Side-chain requirements for a minibinder against a plant prephenate dehydratase domain

A protein surface that mixes exposed hydrophobic side chains with charged and amide groups poses a chemical dilemma: a binder must cover the former without depriving the latter of water or a hydrogen-bonding partner. The site considered here is such a surface, on the prephenate dehydratase domain of chloroplastic arogenate dehydratase/prephenate dehydratase 1 from Arabidopsis thaliana.

Target sequence: RISFQGIPGAYSETAALKAFPNCETVPCEQFEAAFQAVELWLVDKAVLPIENSVGGSIHRNYDLLLRHRLHIVQEVHLPVNHCLLGVPGVKKEDIKCVLSHPQALDQCVNSLNNLGIQRISAKDTATAAQTVSSSGKIDVGAIASVRAANIYGLDILAENIQDDVNNVTRFLILAR

The starting design is a 76-residue minibinder that faces the site mainly with its first and third helices.

Starting sequence: GVVEPRRKFATEAEMWRVALRELEALMKRYAEGFRDESVEDFREEFLELMLDFLGWAADSPPFQRSLDGAVEQLRR

Modelled complex:
């Protein structure tokens, strides 16, 4: 078992599965819960993002490392693949607005402007995909991962719509 | 040993979300003024939580390891 912060379809979950393809992933509401699950023997490992192309180093996560006696056992580099998602059967030209995390939207500004698509903020990319799936609206899409599309039953209308092809997130794998 | 968890959920992801939230709340309730006298009361609540979500009986090795870790954290 590997804990991560987020819900199913988050990029942190994808990073865990990249490192351990057969693992069971455990979603946590907060980073502290992901660490505690390892320390209390509820899971074997945790995944922690430490650097991203927008914010650089995530200093609060260094504080967690110092306060907890977990060891870094692996590092995962995950190239970002932002996908335009829609309910099954819709076409890219049917999409009038998309939901996603503000940072994901900012990373896709040129692509979305070229398509004439309005941007709407959501809590995170996986939540945006979940919302679009449950709404059933044909003119609303999401910016999220391939894994989120598969989990929430959405069609992938375009892939790699991030403006910078060198968008990579760095994750640590932690263990007791 | 390990038995059938007492609470049911539509998905394992939902089970873990609820379990970890309730565990965090339990740890926070005991963190203020935790004393050696609190250990038995904490153990009883911790056991109910583990039985609900994981099916860990009191005599199971995973329960004992997890309980020891939780008590160690509370004593800090």

All structures and binding outcomes here are predictions, with no experimental measurement behind them. Each round applies one or more substitutions to the current lead, the best design so far, and is judged against it.

1. With E to R at position 12 and W to Y at position 56, predicted binding improves. On helix 1, the binder's E12 lies near the like-charged target E24, whereas R12 forms a salt bridge with it, although it also approaches the positive target R1. Loop residue 56 exchanges hydrophobic contact with target L42 for a hydrogen bond to target R1. Either new interaction could contribute, and both substitutions are carried forward.

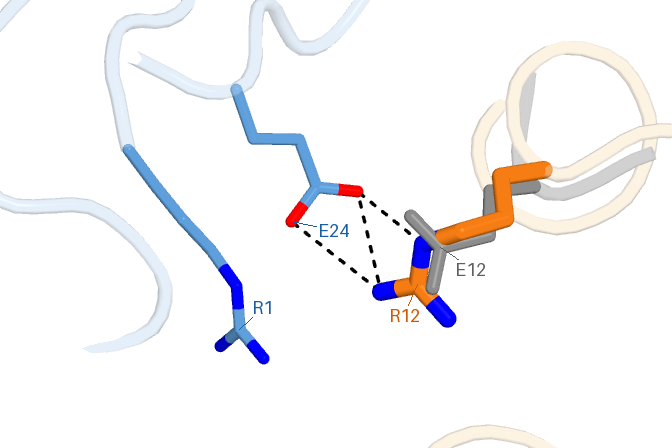
E to R at position 12, with the old side chain in gray, the new one in orange and target R1 and E24 in blue. Dashes in these pictures mark polar contacts in a single prediction; the text counts only contacts that most of the models share.

2. Substituting R to W at position 12 and W to Q at position 16 leaves the modelled hold on the target far looser. In the current lead, W16 lies against target R1, V26 and L42 and hydrogen-bonds to target E24, the salt-bridge partner of binder R12. The variant cannot be placed reliably, perhaps because this end of helix 1 gives up both a broad aromatic face and a charge pair. Neither substitution is kept.

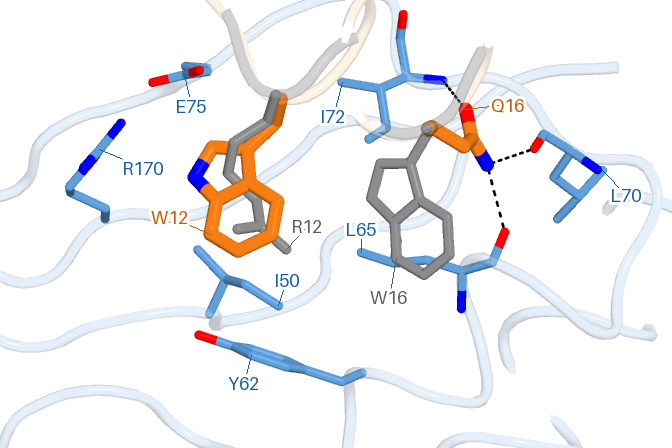
R to W at position 12 and W to Q at position 16, with the old binder overlaid on the new pose near target Y62, L65, L70 and I72.

3. For L to W at position 23, S to L at position 66 and G to M at position 69, the predicted outcome is essentially unchanged affinity. The old residues all lie by target L40, but the variant sits differently. Its W23 contacts target L40 and L42 and hydrogen-bonds to the L40 backbone, as S66 does in the current lead. On helix 3, L66 meets target A37, and M69 reaches target V26, A37 and L42. This more hydrophobic arrangement brings no evident advantage and is not adopted.

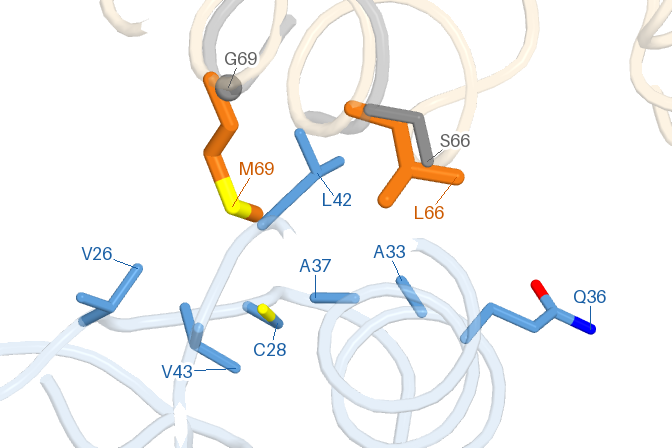
G to M at position 69 and S to L at position 66, with the old binder overlaid on the new pose near target V26, A37 and L42.

4. On substitution of A to S at position 13, G to A at position 69 and Q to L at position 73, computed binding goes up sharply. S13 stays against target P8 and P27, while binder R17 gains contact with target I7 and P27 and a hydrogen bond to the target G6 backbone. A69 rests on target L40, which glycine only grazes, and L73 trades hydrogen bonds to target Q36 and E39 for packing against E39 and L40. Better burial of L40 is a plausible cause, though this round cannot separate the effects. All three enter the current lead.

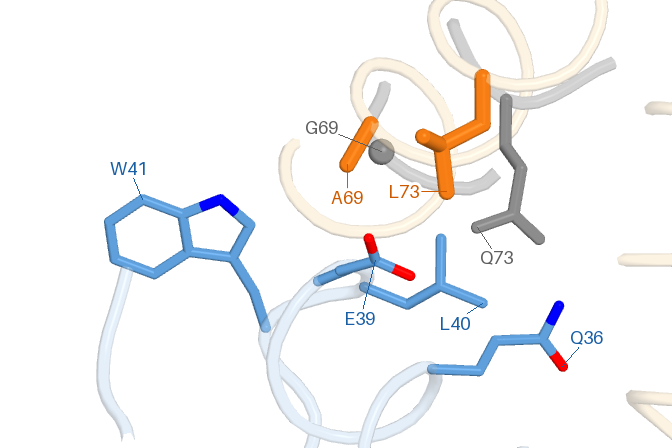
Q to L at position 73 and G to A at position 69, beside target Q36, E39, L40 and W41.

5. If the binder is given E to N at position 24, S to F at position 66 and L to K at position 73, it is expected to bind far worse. No dependable bound arrangement emerges. Phenylalanine lacks the hydroxyl that S66 can offer the target L40 backbone, and lysine puts a charge where L73 covers that leucine, so either could be responsible. The current lead stands.

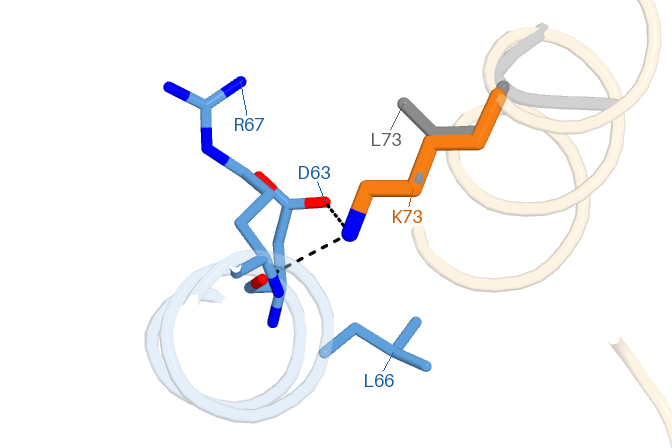
L to K at position 73, with the old binder overlaid on the new pose near target D63, L66 and R67.

6. With R to K at position 21, predicted binding weakens. Lysine at this helix 1 position keeps both the packing and the salt bridge with target E29, but nearby binder R17 loses its contacts with target G6 and I7. Charge alone therefore seems insufficient, and the longer arginine, with its broad guanidinium group, may seat the helix better. R21 is retained.

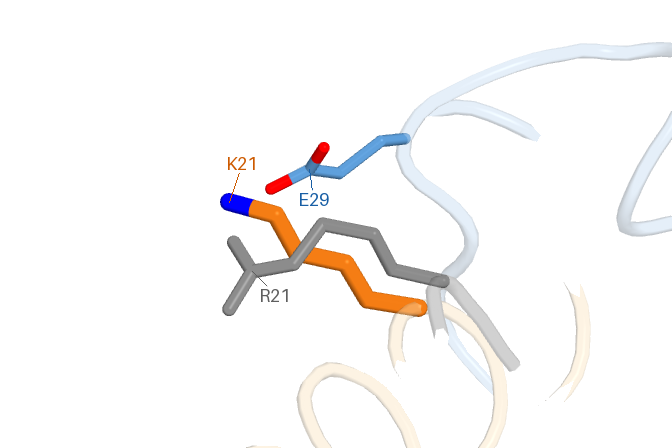
R to K at position 21, beside target E29.

7. Reverting R to E at position 12 leaves the modelled hold about as it was. The salt bridge to target E24 gives way to a like-charge approach, and binder W16 loses its contacts with target E24 and L42, while binder M27 gains one with target L40. The salt bridge thus appears dispensable here, possibly because repulsion from target R1 offsets it. The current lead keeps R12.

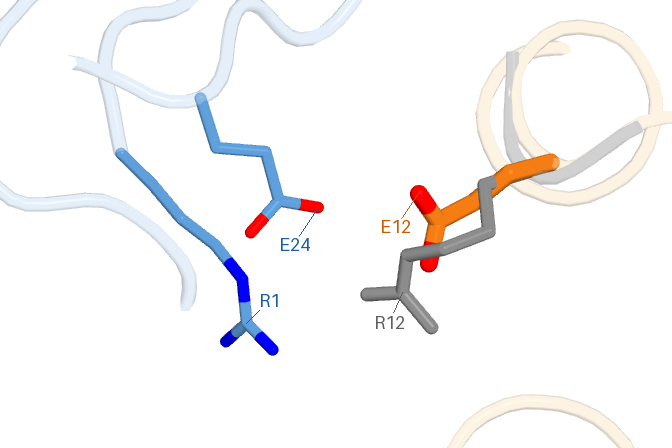
R to E at position 12, beside target R1 and E24.

8. For R to H at position 12, R to K at position 21 and S to V at position 66, the predicted outcome is a large loss of affinity. The binder's placement becomes too uncertain to interpret. K21 is already unfavorable alone, and valine, which has no hydroxyl for the target L40 backbone, may compound the damage. All three are discarded.

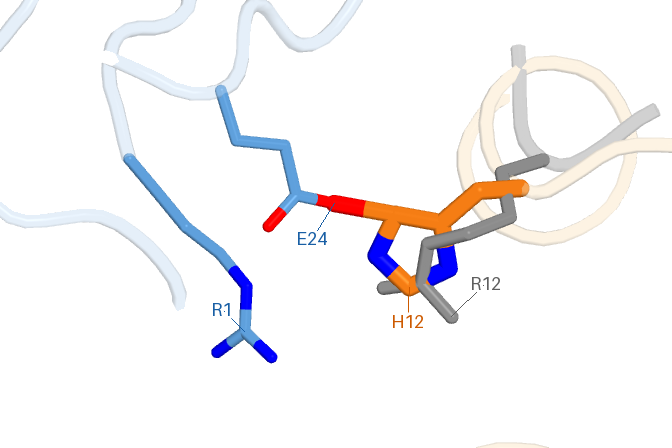
R to H at position 12, shown with target R1 and E24.

9. On substitution of L to F at position 67, computed binding goes up slightly. Neither side chain at this helix 3 position touches the target consistently, so the contacts do not explain the gain, although an effect on the binder's own packing is conceivable. F67 is carried forward.

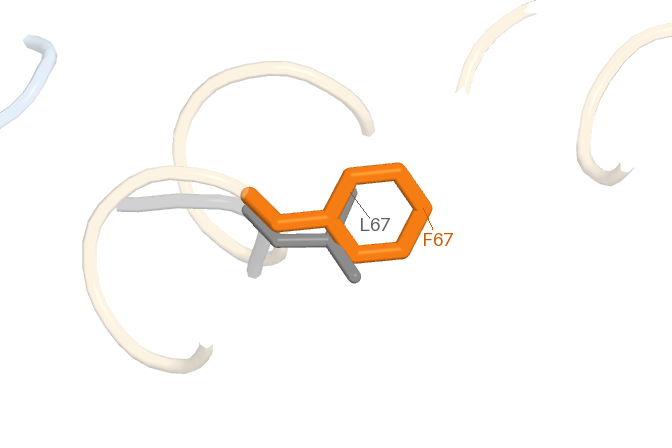
L to F at position 67, with no target residue near enough to be drawn.

10. If the binder is given E to Q at position 24 and E to R at position 32, it is expected to bind slightly better. The binder's E24 only skims the target, whereas Q24 hydrogen-bonds from helix 1 to target Q30. Loop residue 32 makes no lasting contact in either form, and binder Y56 loses its bond to target R1. A neutral amide may suit the neighborhood of the acidic target E32, but its share of the gain is unresolved. Both substitutions join the current lead.

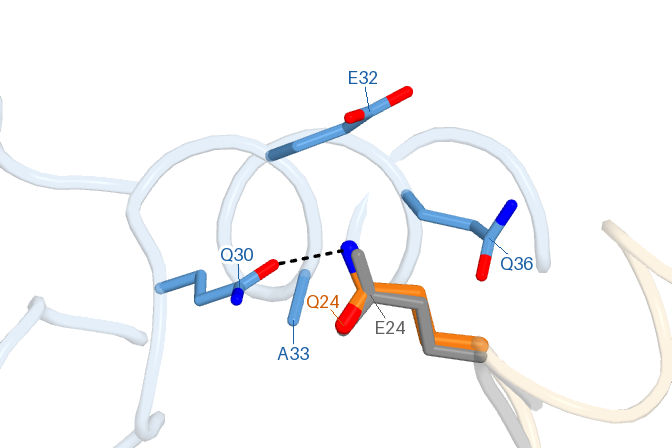
E to Q at position 24, beside target Q30, E32, A33 and Q36.

11. With Q to N at position 24, predicted binding holds steady. The shorter amide hydrogen-bonds to target Q36 instead of Q30, apparently an even exchange between similar partners. The current lead keeps Q24.

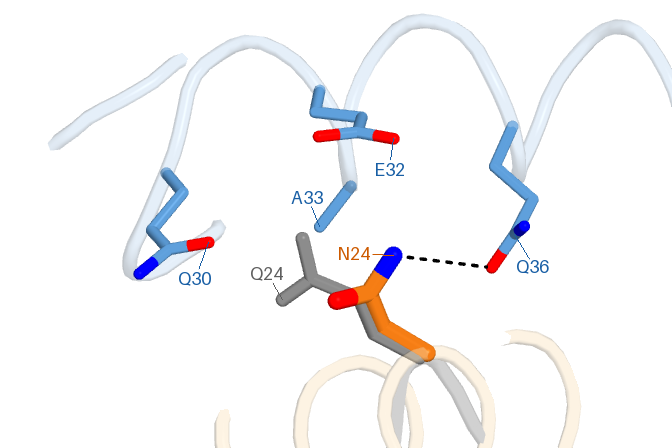
Q to N at position 24, beside target Q30, E32, A33 and Q36.

12. Substituting S to G at position 13, L to I at position 20 and Y to L at position 56 leaves the modelled hold looser. Glycine gives up target P8 and scarcely reaches P27, and binder R17 loses target I7 and P27. Residue 20 shifts from target A37 to C28 and A33, while residue 56 loses an already marginal contact. Poorer packing at the prolines is a reasonable but unproven explanation, and none of the three is kept.

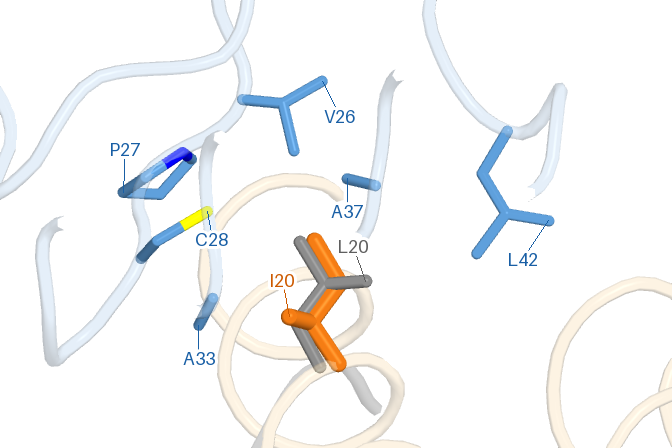
L to I at position 20, shown with target V26, C28, A33 and A37.

13. For Q to H at position 24 and M to H at position 27, the predicted outcome is no appreciable change in affinity. H24 hydrogen-bonds to target Q30 and Q36, H27 adds a bond to the Q36 that methionine merely touches, and binder R76 pairs with target E39. However, binder S13 and L23 lose target P8 and L40, respectively. Lost packing and the cost of dehydrating polar groups may cancel the new bonds. The current lead is unchanged.

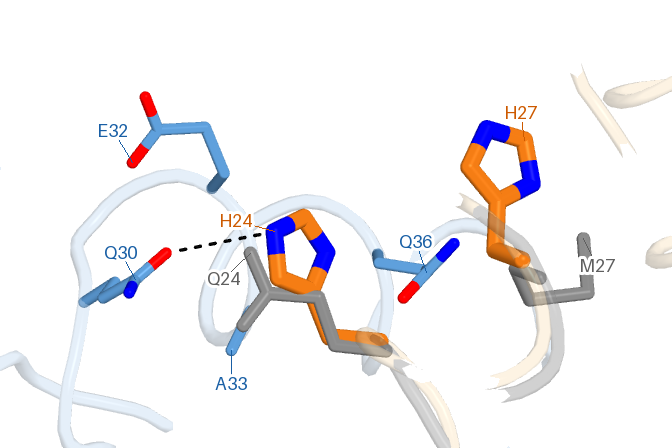
Q to H at position 24 and M to H at position 27, beside target Q30, E32, A33 and Q36.

14. On substitution of S to L at position 13, computed binding goes down steeply. Leucine still meets target P8 and P27, but binder R17 loses target I7 and P27, and binder L20 moves from target A37 to C28. The larger side chain probably acts as a wedge against the rigid prolines and displaces its neighbors on helix 1. S13 is retained.

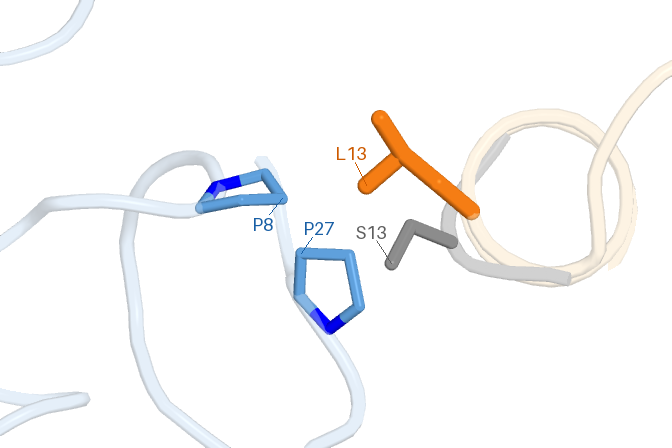
S to L at position 13, beside target P8 and P27.

15. If the binder is given M to N at position 50 and S to T at position 66, it is expected to bind worse. T66 preserves the bond to the target L40 backbone and adds contact with target L40 and L42, while residue 50 on helix 2 loses its light touch on L42. Farther away, binder S13 loses target P8, and binder W16 loses its bond to target E24. Either substitution might disturb the seating of helix 1, and both are dropped.

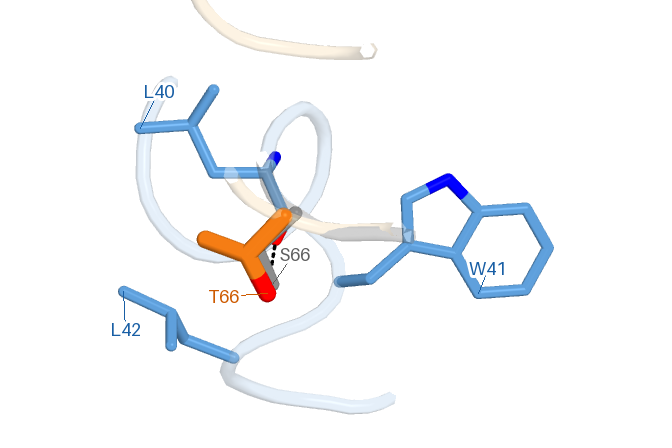
S to T at position 66, beside target L40, W41 and L42.

16. With S to A at position 13 and L to Q at position 73, predicted binding holds steady. Alanine meets the same prolines as serine, and Q73 recovers hydrogen bonds to target Q36 and E39 in place of leucine's packing. Binder A70 now touches target L40, and Y56 again bonds to target R1. Since this undoes two substitutions of round 4 without evident cost, the remaining one, A69, is the likeliest source of that gain. The current lead keeps S13 and L73.

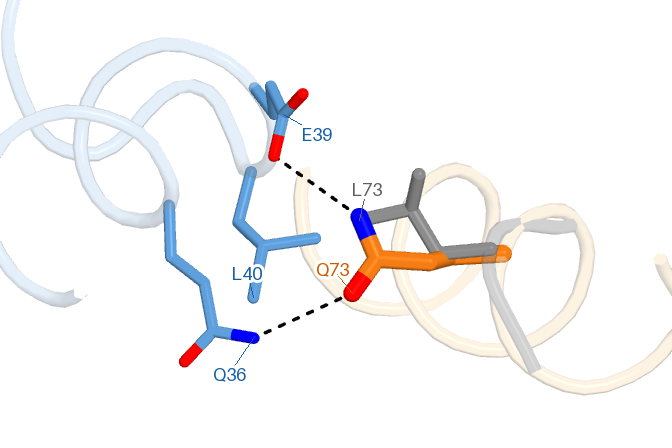
L to Q at position 73, beside target Q36, E39 and L40.

17. Substituting S to Y at position 13 and R to W at position 76 leaves the modelled hold far looser. The terminal W76 keeps contact with target R69 without arginine's like charge. Y13 still lies on the target prolines, but binder R17 loses its packing against target I7, P27 and E29, which suggests crowding like that inferred for leucine. Neither substitution is adopted.

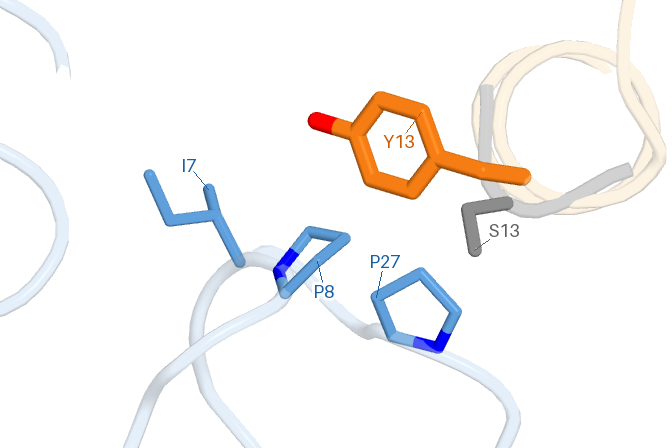
S to Y at position 13, beside target I7, P8 and P27.

18. For R to W at position 76 alone, the predicted outcome is essentially unchanged affinity. Tryptophan removes the like-charge approach to target R69 but only brushes target R67 and R69, and binder S13 loses target P8. This neutral result points to Y13 as the cause of the preceding loss. R76 is retained.

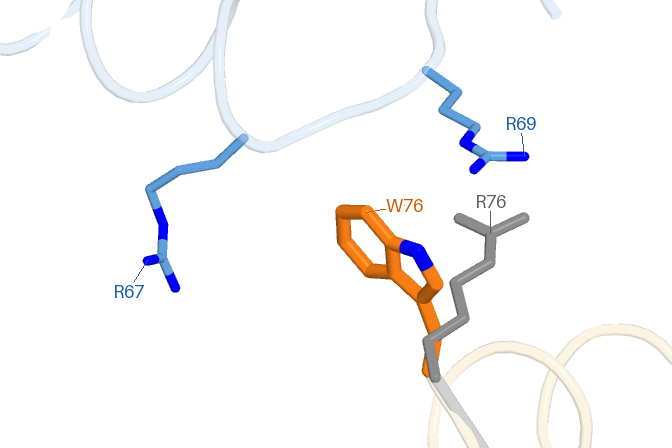
R to W at position 76, beside target R67 and R69.

The best design overall is the one formed in round 10. It differs from the start by R12, S13, Q24, R32, Y56, F67, A69 and L73, and it is predicted to bind far better, through a confidently modelled interface.

Final sequence: GVVEPRRKFATRSEMWRVALRELQALMKRYARGFRDESVEDFREEFLELMLDFLGYAADSPPFQRSFDAAVELLRR

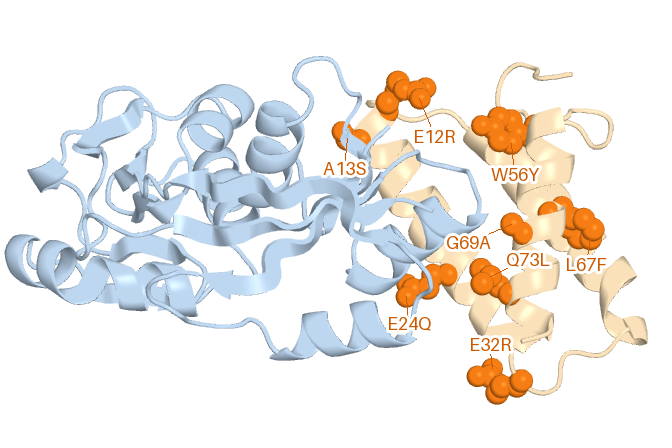
The whole final complex, with the target in pale blue, the binder in pale orange and side chains that differ from the start as orange spheres.

On helix 1, the predictions favor a small residue, serine or alanine, at position 13 against target P8 and P27, and arginine over lysine at position 21 opposite target E29. Between them, binder W16 covers target R1 and V26, R17 lies along target I7 and P27 to E29, and L20 meets target A37, although none of these is tested alone. Loss of R17's contact with target I7 recurs among variants predicted to be weaker. Position 12 accepts either charge, and position 24 accepts glutamine, asparagine or histidine.

On helix 3, the predictions favor a close fit around target L40, with alanine at position 69, serine at 66 for the backbone hydrogen bond, and leucine or glutamine at 73. Phenylalanine at 67 adds a slight, apparently indirect benefit. They argue most clearly against bulk at position 13, and more tentatively against replacing W16 or S66, which change only alongside other residues. Extra hydrogen bonds or hydrophobic surface bring no dependable predicted gain when the existing fit is disturbed to make room for them.